# Antibody mutations against ribosomal protein uS9

An isoleucine on a strand formed the hydrophobic centre of an otherwise largely basic site on small ribosomal subunit protein uS9 from Elusimicrobiota. The binder was an antibody Fv, numbered sequentially along each chain. All structures were predicted, and each effect came from comparing modelled interfaces rather than from measurement.

Target sequence (possibly one domain): MGKNEAVRATGRRKNAIAQVRVLPKGEGKITVNAKPVEIYFNGLPHQVRDVRSPLEVIESAKGNDYVVKVIGGGISGQAGAARHAIARALVKVDEKNKKALKAAGFLTRDPRMVERKKSGQPKARKRFQYSKR

Starting design: VH: EVQLQESGPSLVKPSQTLSLTCSVTGDSVTNQAWSWIRKFPGNKLEYMGYIFSDGNTEYHPSLKSRISITRDTSKNQHYLQLSSVTTEDTATYYCANFLGDYWGEGTLVTVSA VL: DIVLTQSPATLSVTPGDSVSLSCRASQSVEDLLHWYQQKSHESPRLLIKYASESVSGIPSRFSGSGSGTDFTLSINSVETEDFGMYFCQQLDLDLTTFGGGTKLEIK

Co-folded model of the target and the binder:
């Protein structure tokens, strides 16, 4: 039932892979590996906020539920992969969502698109303290 | 460097349970997802299932009723159990990480009366 | 299930030839496709990850291309150590699957 109606997409961040199924007529609930997203990330607000951020850009997305599977990488990478998967799924739901999601940077999986070459600083300076668990 | 080694019996009788161990060195068994794959005579690979870093599992649907993948974090090992085997389960069994960059040497398991 | 169809089943070549191996998916797997080599009595070895990304320690004569449903592994100037089986794998987290393989053999 839900599988046949579900829009599916994948996301990736380094060694993390995420798959999402979008369930219509929902309440904006997100599960990750069969747990509520808040439980899966042990209440860590940065990761939960990352995963939910596409729903803040696309208000109509709060009318769906999201079933996410993640594997590989660390907690920060998995949150990024999940965000990427949800964003790509929302483009499949409605192509009009693409412009806003692209402008927010949610359709890019490769972190080297983000300031990777400026001044030669390692990306860990900006994100190391959050991506390390 | 991560290293994987399978161990277990090379001969199992039909209807018994096949049990294999994968010993992991160079990384913690909780740091990755770990897989079991088998190669049948005739060079066909089948992905059997995997255990996530958090302990949850996913299994091939055709095996779901008879497969169990578990781990013991204190021994840094993960395990395959396949119940009710038949001669069609004769294969070389490999453990690997999910992303496929580390593989064990493989162990041939023959199922015969 | 996502079915991966590899062709040809067997490819006979002379060392020095350049070859292409095909993997076609029954539905889009985006770029989540890995290529492996397996020689007789050895474990599979990851050659190409995510359709086209290089793997440390793999000779540069191996390259991958494609996305969606059609993927190609290219071997530029086959060497004698390259003979063996080649498999593609798609990484659907519900059910990852392998292709049926291509045997690369000496003509």

At the start, heavy A33, Y50 and F98 and light L93 surrounded that isoleucine, target I71. Acidic side chains, mostly from the light chain, paired with target R8, R12, R21, K69, R88 and R109. Each trial was compared with the reference, the best design up to that point.

## Heavy L99I + light D94H

Heavy L99I + light D94H had a strongly negative predicted effect. Light D94 in CDR-L3 had formed salt bridges with target R8, R21 and K69, whereas heavy L99 only grazed N15 and I17. The variant could not be placed reliably, so charge loss was only a possible cause.

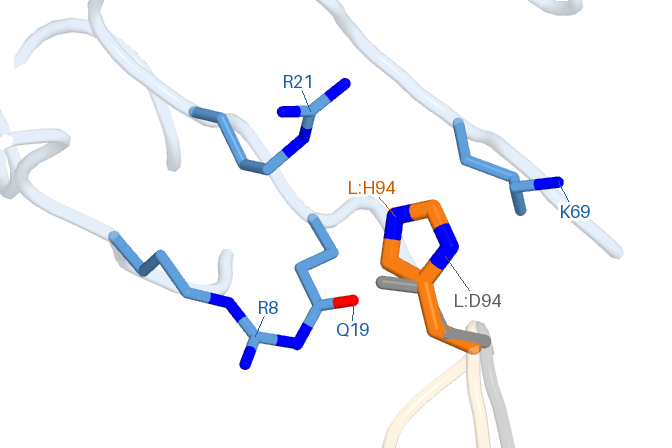
Light D94H near target R8, Q19, R21 and K69, with the old side chain gray, the new one orange and target residues blue. The close-ups each come from a single predicted structure, whose polar contacts are dashed; the description keeps to bonds found in a majority of the models.

## Light L93S + D94W

For light L93S + D94W, the predicted effect was about neutral, and the reference stayed. Serine gave up the leucine's packing on target I17, Q19, K69 and I71. In a shifted pose, tryptophan lay against R8, Q19, V20, R21 and K69, perhaps offsetting the lost salt bridges.

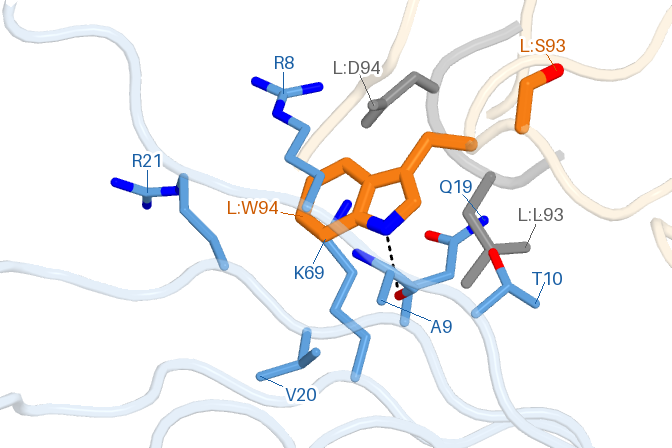
Light L93S + D94W near target R8, Q19, R21 and K69, with the old binder laid onto the new pose.

## Heavy F52T + light D31N

The predicted effect of heavy F52T + light D31N was strongly positive, making this the reference. In CDR-H2, phenylalanine had rested on target N33, while the smaller threonine packed on I71. Light position 31 lost its salt bridges to R12 and R109, but light E53 picked up R109. Neither mutation was tested alone.

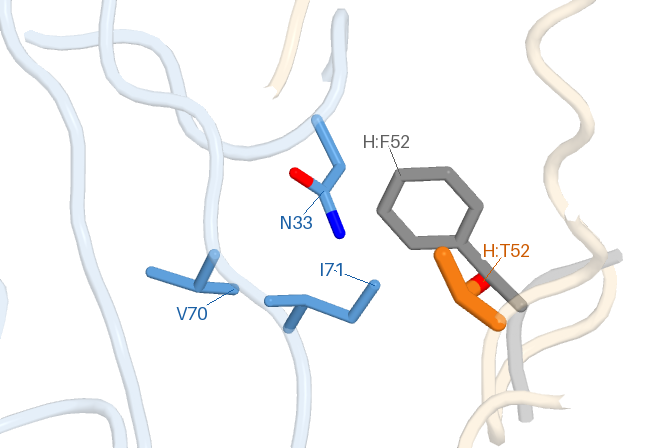
Heavy F52T near target N33, V70 and I71.

## Light N31D + L91F

Light N31D + L91F gave a negative predicted effect. Aspartate restored the salt bridge to target R12, but phenylalanine lost the leucine's faint touch on I17. Light Y50 also left I17 and light D94 left R8, suggesting that the bulkier ring disturbed its surroundings.

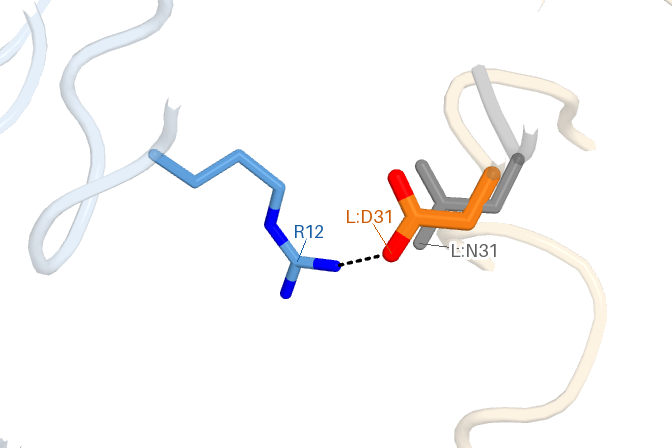
Light N31D beside target R12.

## Heavy N31S + N56F + light N31D

With heavy N31S + N56F + light N31D, the predicted effect was positive, and all were carried forward. Heavy N56 in CDR-H2 had only brushed target N33, whereas phenylalanine covered N33, A34 and K69, plausibly burying more surface. Light D31 regained R12, and heavy S31 lost a marginal contact with G73.

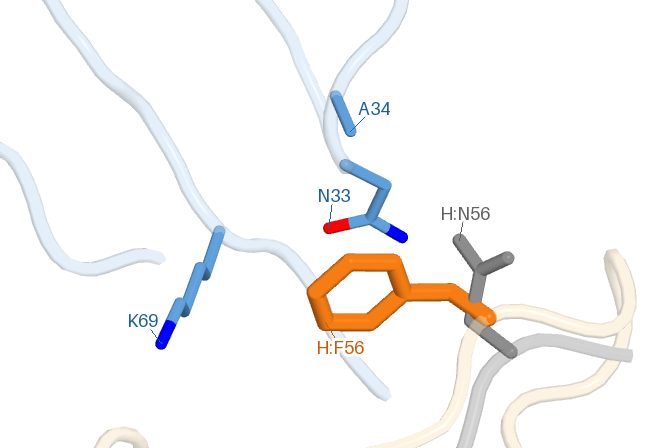
Heavy N56F near target N33, A34 and K69.

## Heavy S53V + F56D + light D92S

Heavy S53V + F56D + light D92S produced a large negative predicted effect. Aspartate made none of the ring's contacts, and light S92 lacked the salt bridge to target R8. The pose shifted, with heavy V53 reaching G73 and G74 while heavy A33 and T52 left I71.

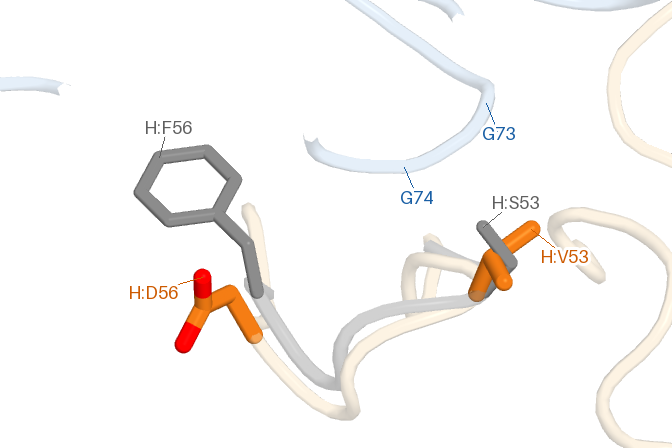
Heavy S53V + F56D with target G73 and G74, the old binder laid onto the new pose.

## Heavy F56D + F98V

The pair heavy F56D + F98V had a strongly negative predicted effect. Valine in CDR-H3 still packed on target I71, though heavy T52 no longer did. Aspartate merely grazed N33, leaving A34 and K69 without the ring's cover.

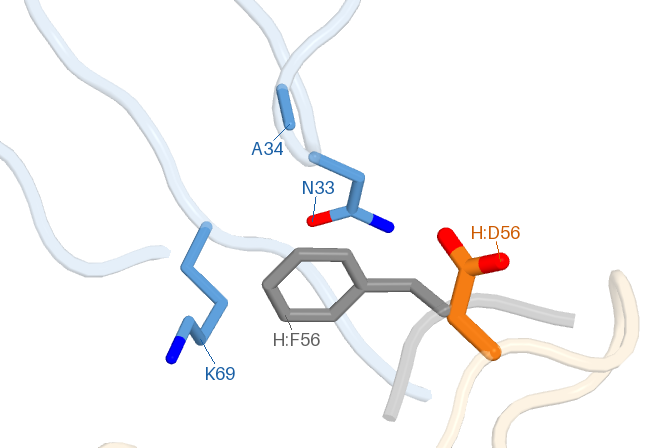
Heavy F56D near target N33, A34 and K69.

## Heavy F56N + light E30R

For heavy F56N + light E30R, the predicted effect was strongly negative. Light E30 in CDR-L1 had hydrogen-bonded to target T10 and paired with R88 and K92. Arginine instead put a positive charge beside helical R88, probably causing repulsion. Heavy N56 traded ring packing for a hydrogen bond to the N33 backbone.

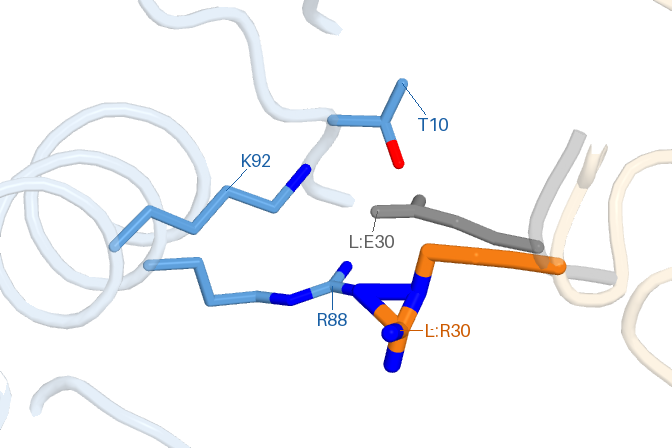
Light E30R near target T10, R88 and K92.

## Heavy Y50F + light L32D + L91S

A large negative predicted effect followed heavy Y50F + light L32D + L91S. Heavy Y50 had packed on target I71 and light L32 on T10 and R12, with light L91 skimming I17. Replacing leucines with polar residues may have cost packing, but no dependable pose emerged to show it.

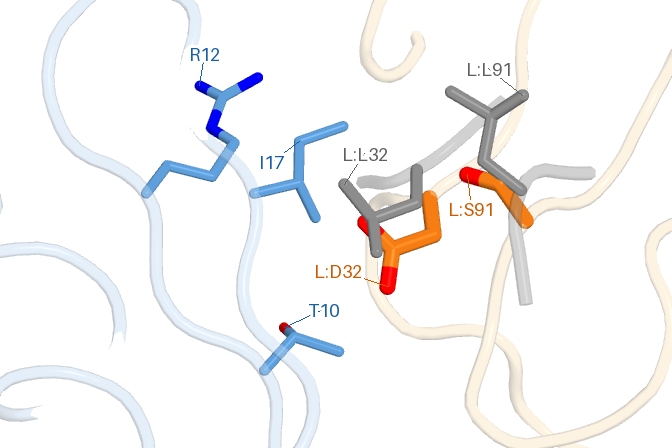
Light L32D + L91S near target T10, R12 and I17, with the variant laid onto the earlier pose.

## Heavy D54Y + F56V + light L93W

Heavy D54Y + F56V + light L93W had a strongly negative predicted effect. Heavy D54 had hydrogen-bonded to target N33 and Y40, next to the F56 ring, and light L93 had fitted against Q19, K69 and I71. Tryptophan may have crowded that space, although the pose was too uncertain to tell.

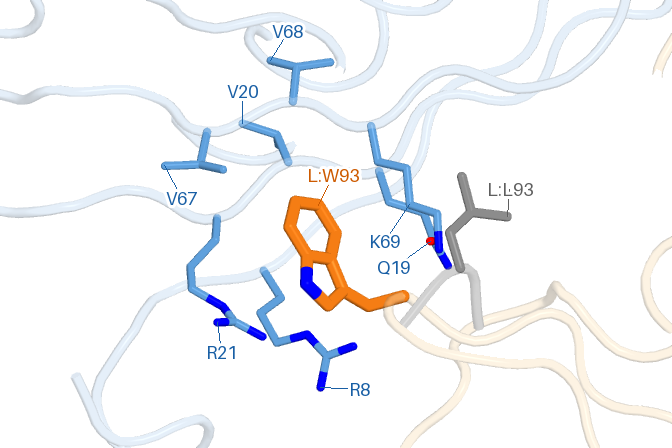
Light L93W near target R8, Q19, R21 and K69.

## Heavy F56W + light D92N

The predicted effect of heavy F56W + light D92N was negative. Tryptophan kept target N33 and A34 but missed K69. Asparagine preserved the hydrogen bond to Q19 but, being uncharged, lost the salt bridge to R8. Either loss could have contributed.

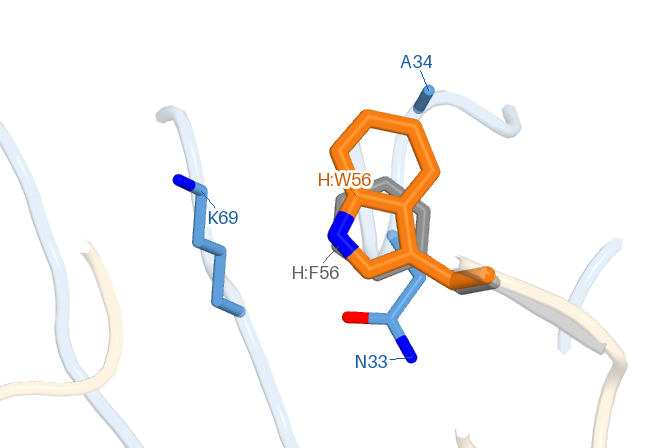
Heavy F56W near target N33, A34 and K69.

## Heavy Y50S + light Y50N

Together, heavy Y50S + light Y50N gave a strongly negative predicted effect. The heavy tyrosine had packed on target I71, and the light one, in CDR-L2, on R12 and I17. Their small replacements retained only a faint touch on R12, and light D92 and D94 lost their hydrogen bonds to Q19.

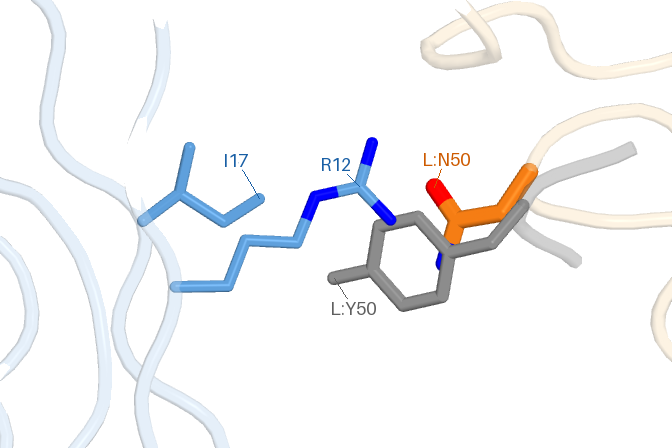
Light Y50N near target R12 and I17.

## Heavy Q32R + A33D + D54G

Heavy Q32R + A33D + D54G had a positive predicted effect and became the reference. Aspartate in CDR-H1 kept alanine's packing on target I71 and added a hydrogen bond to the G72 backbone. That may have helped outweigh glycine's loss of N33 and Y40. Heavy position 32 made no steady contact before or after.

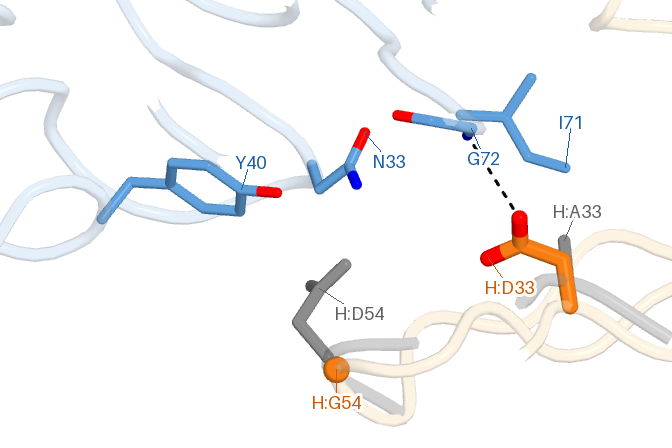
Heavy A33D + D54G near target N33, Y40, I71 and G72.

## Heavy D33S + F56R

With heavy D33S + F56R, the predicted effect was strongly negative. Serine stayed on target I71 but lacked the bond to G72. Arginine kept only the N33 packing and brought like charge close to K69.

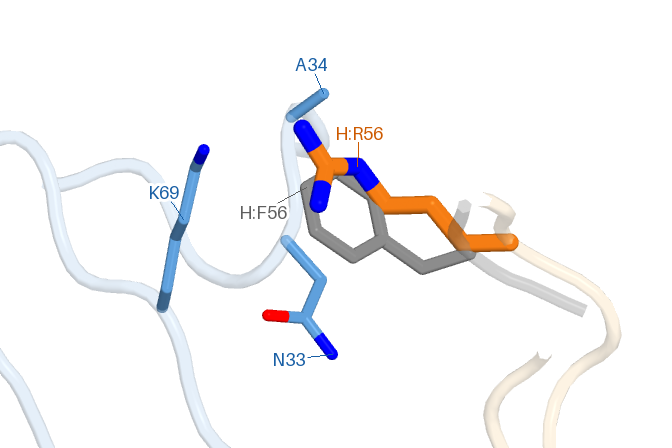
Heavy F56R near target N33, A34 and K69.

## Heavy F56L + light E30P + D94Q

Heavy F56L + light E30P + D94Q yielded a large negative predicted effect. Leucine reached only target N33, so hydrophobicity alone did not reproduce the ring's contacts. Proline lost the T10 hydrogen bond and R88 salt bridge. Glutamine hydrogen-bonded to K69 but gave up the charge pairing with R8 and K69.

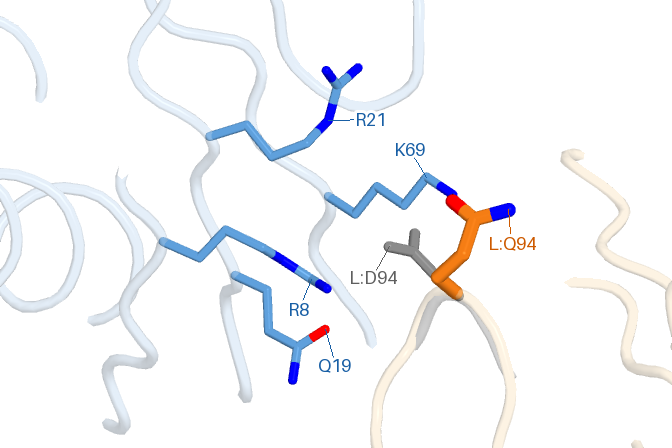
Light D94Q near target R8, Q19, R21 and K69.

## Heavy D33A + F56D + light L91I

For heavy D33A + F56D + light L91I, the predicted effect was negative. Alanine lost the bond to target G72, and aspartate exchanged ring packing for a hydrogen bond to N33. Light I91, like the leucine, stayed at the fringe of I17.

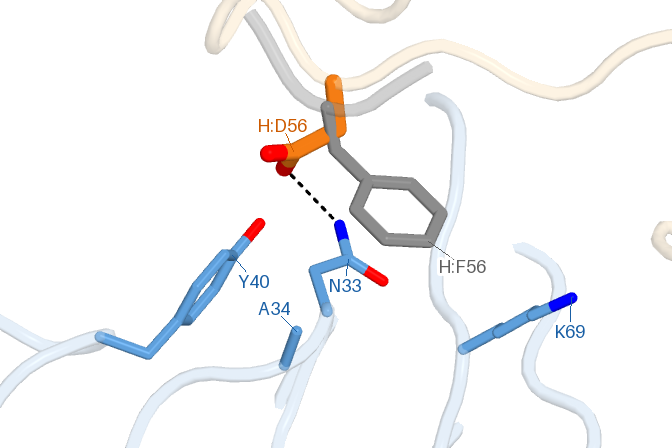
Heavy F56D near target N33, A34, Y40 and K69.

## Heavy R32Q + D33S + F56N

Heavy R32Q + D33S + F56N brought a negative predicted effect. Serine again lacked the bond to target G72, asparagine only skimmed N33, and heavy T52 slipped off I71. Glutamine, like arginine, had no steady contact.

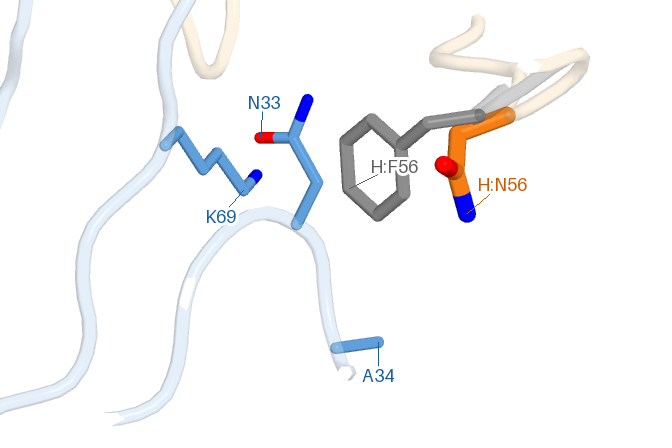
Heavy F56N near target N33, A34 and K69.

## The final design and what the target wanted

The best design came from trial 13, with a confidently modelled interface and a strongly positive predicted effect relative to the start. It carried heavy N31S + Q32R + A33D + F52T + D54G + N56F, and the light chain ended unchanged.

Final design: VH: EVQLQESGPSLVKPSQTLSLTCSVTGDSVTSRDWSWIRKFPGNKLEYMGYITSGGFTEYHPSLKSRISITRDTSKNQHYLQLSSVTTEDTATYYCANFLGDYWGEGTLVTVSA VL: DIVLTQSPATLSVTPGDSVSLSCRASQSVEDLLHWYQQKSHESPRLLIKYASESVSGIPSRFSGSGSGTDFTLSINSVETEDFGMYFCQQLDLDLTTFGGGTKLEIK

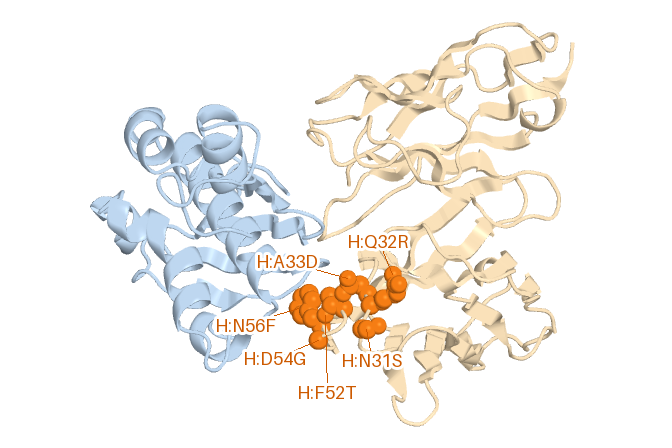
The final complex, with the target pale blue, the binder pale orange and side chains that differ from the start as orange spheres.

The predictions favored enclosing target I71 with aromatic heavy Y50 and F98, compact heavy T52 and aliphatic light L93, while heavy D33 bonded to the G72 backbone. They also favored phenylalanine at heavy 56, across target N33, A34 and K69. Every variant replacing it did worse, though always alongside other mutations.

Around this core, the models preferred acidic partners: light E30 for target R88, light D31 and E53 for R12, light D92 and D94 for R8, and heavy E58 and light D94 for K69. Light L32 and Y50 supplied packing on R12 and I17. Some charges could be spared, since variants with light N31 or W94 held up. The predictions argued against positive charge near target R88 or K69, shrinking the position 50 tyrosines, and stripping acidic residues without compensating contacts.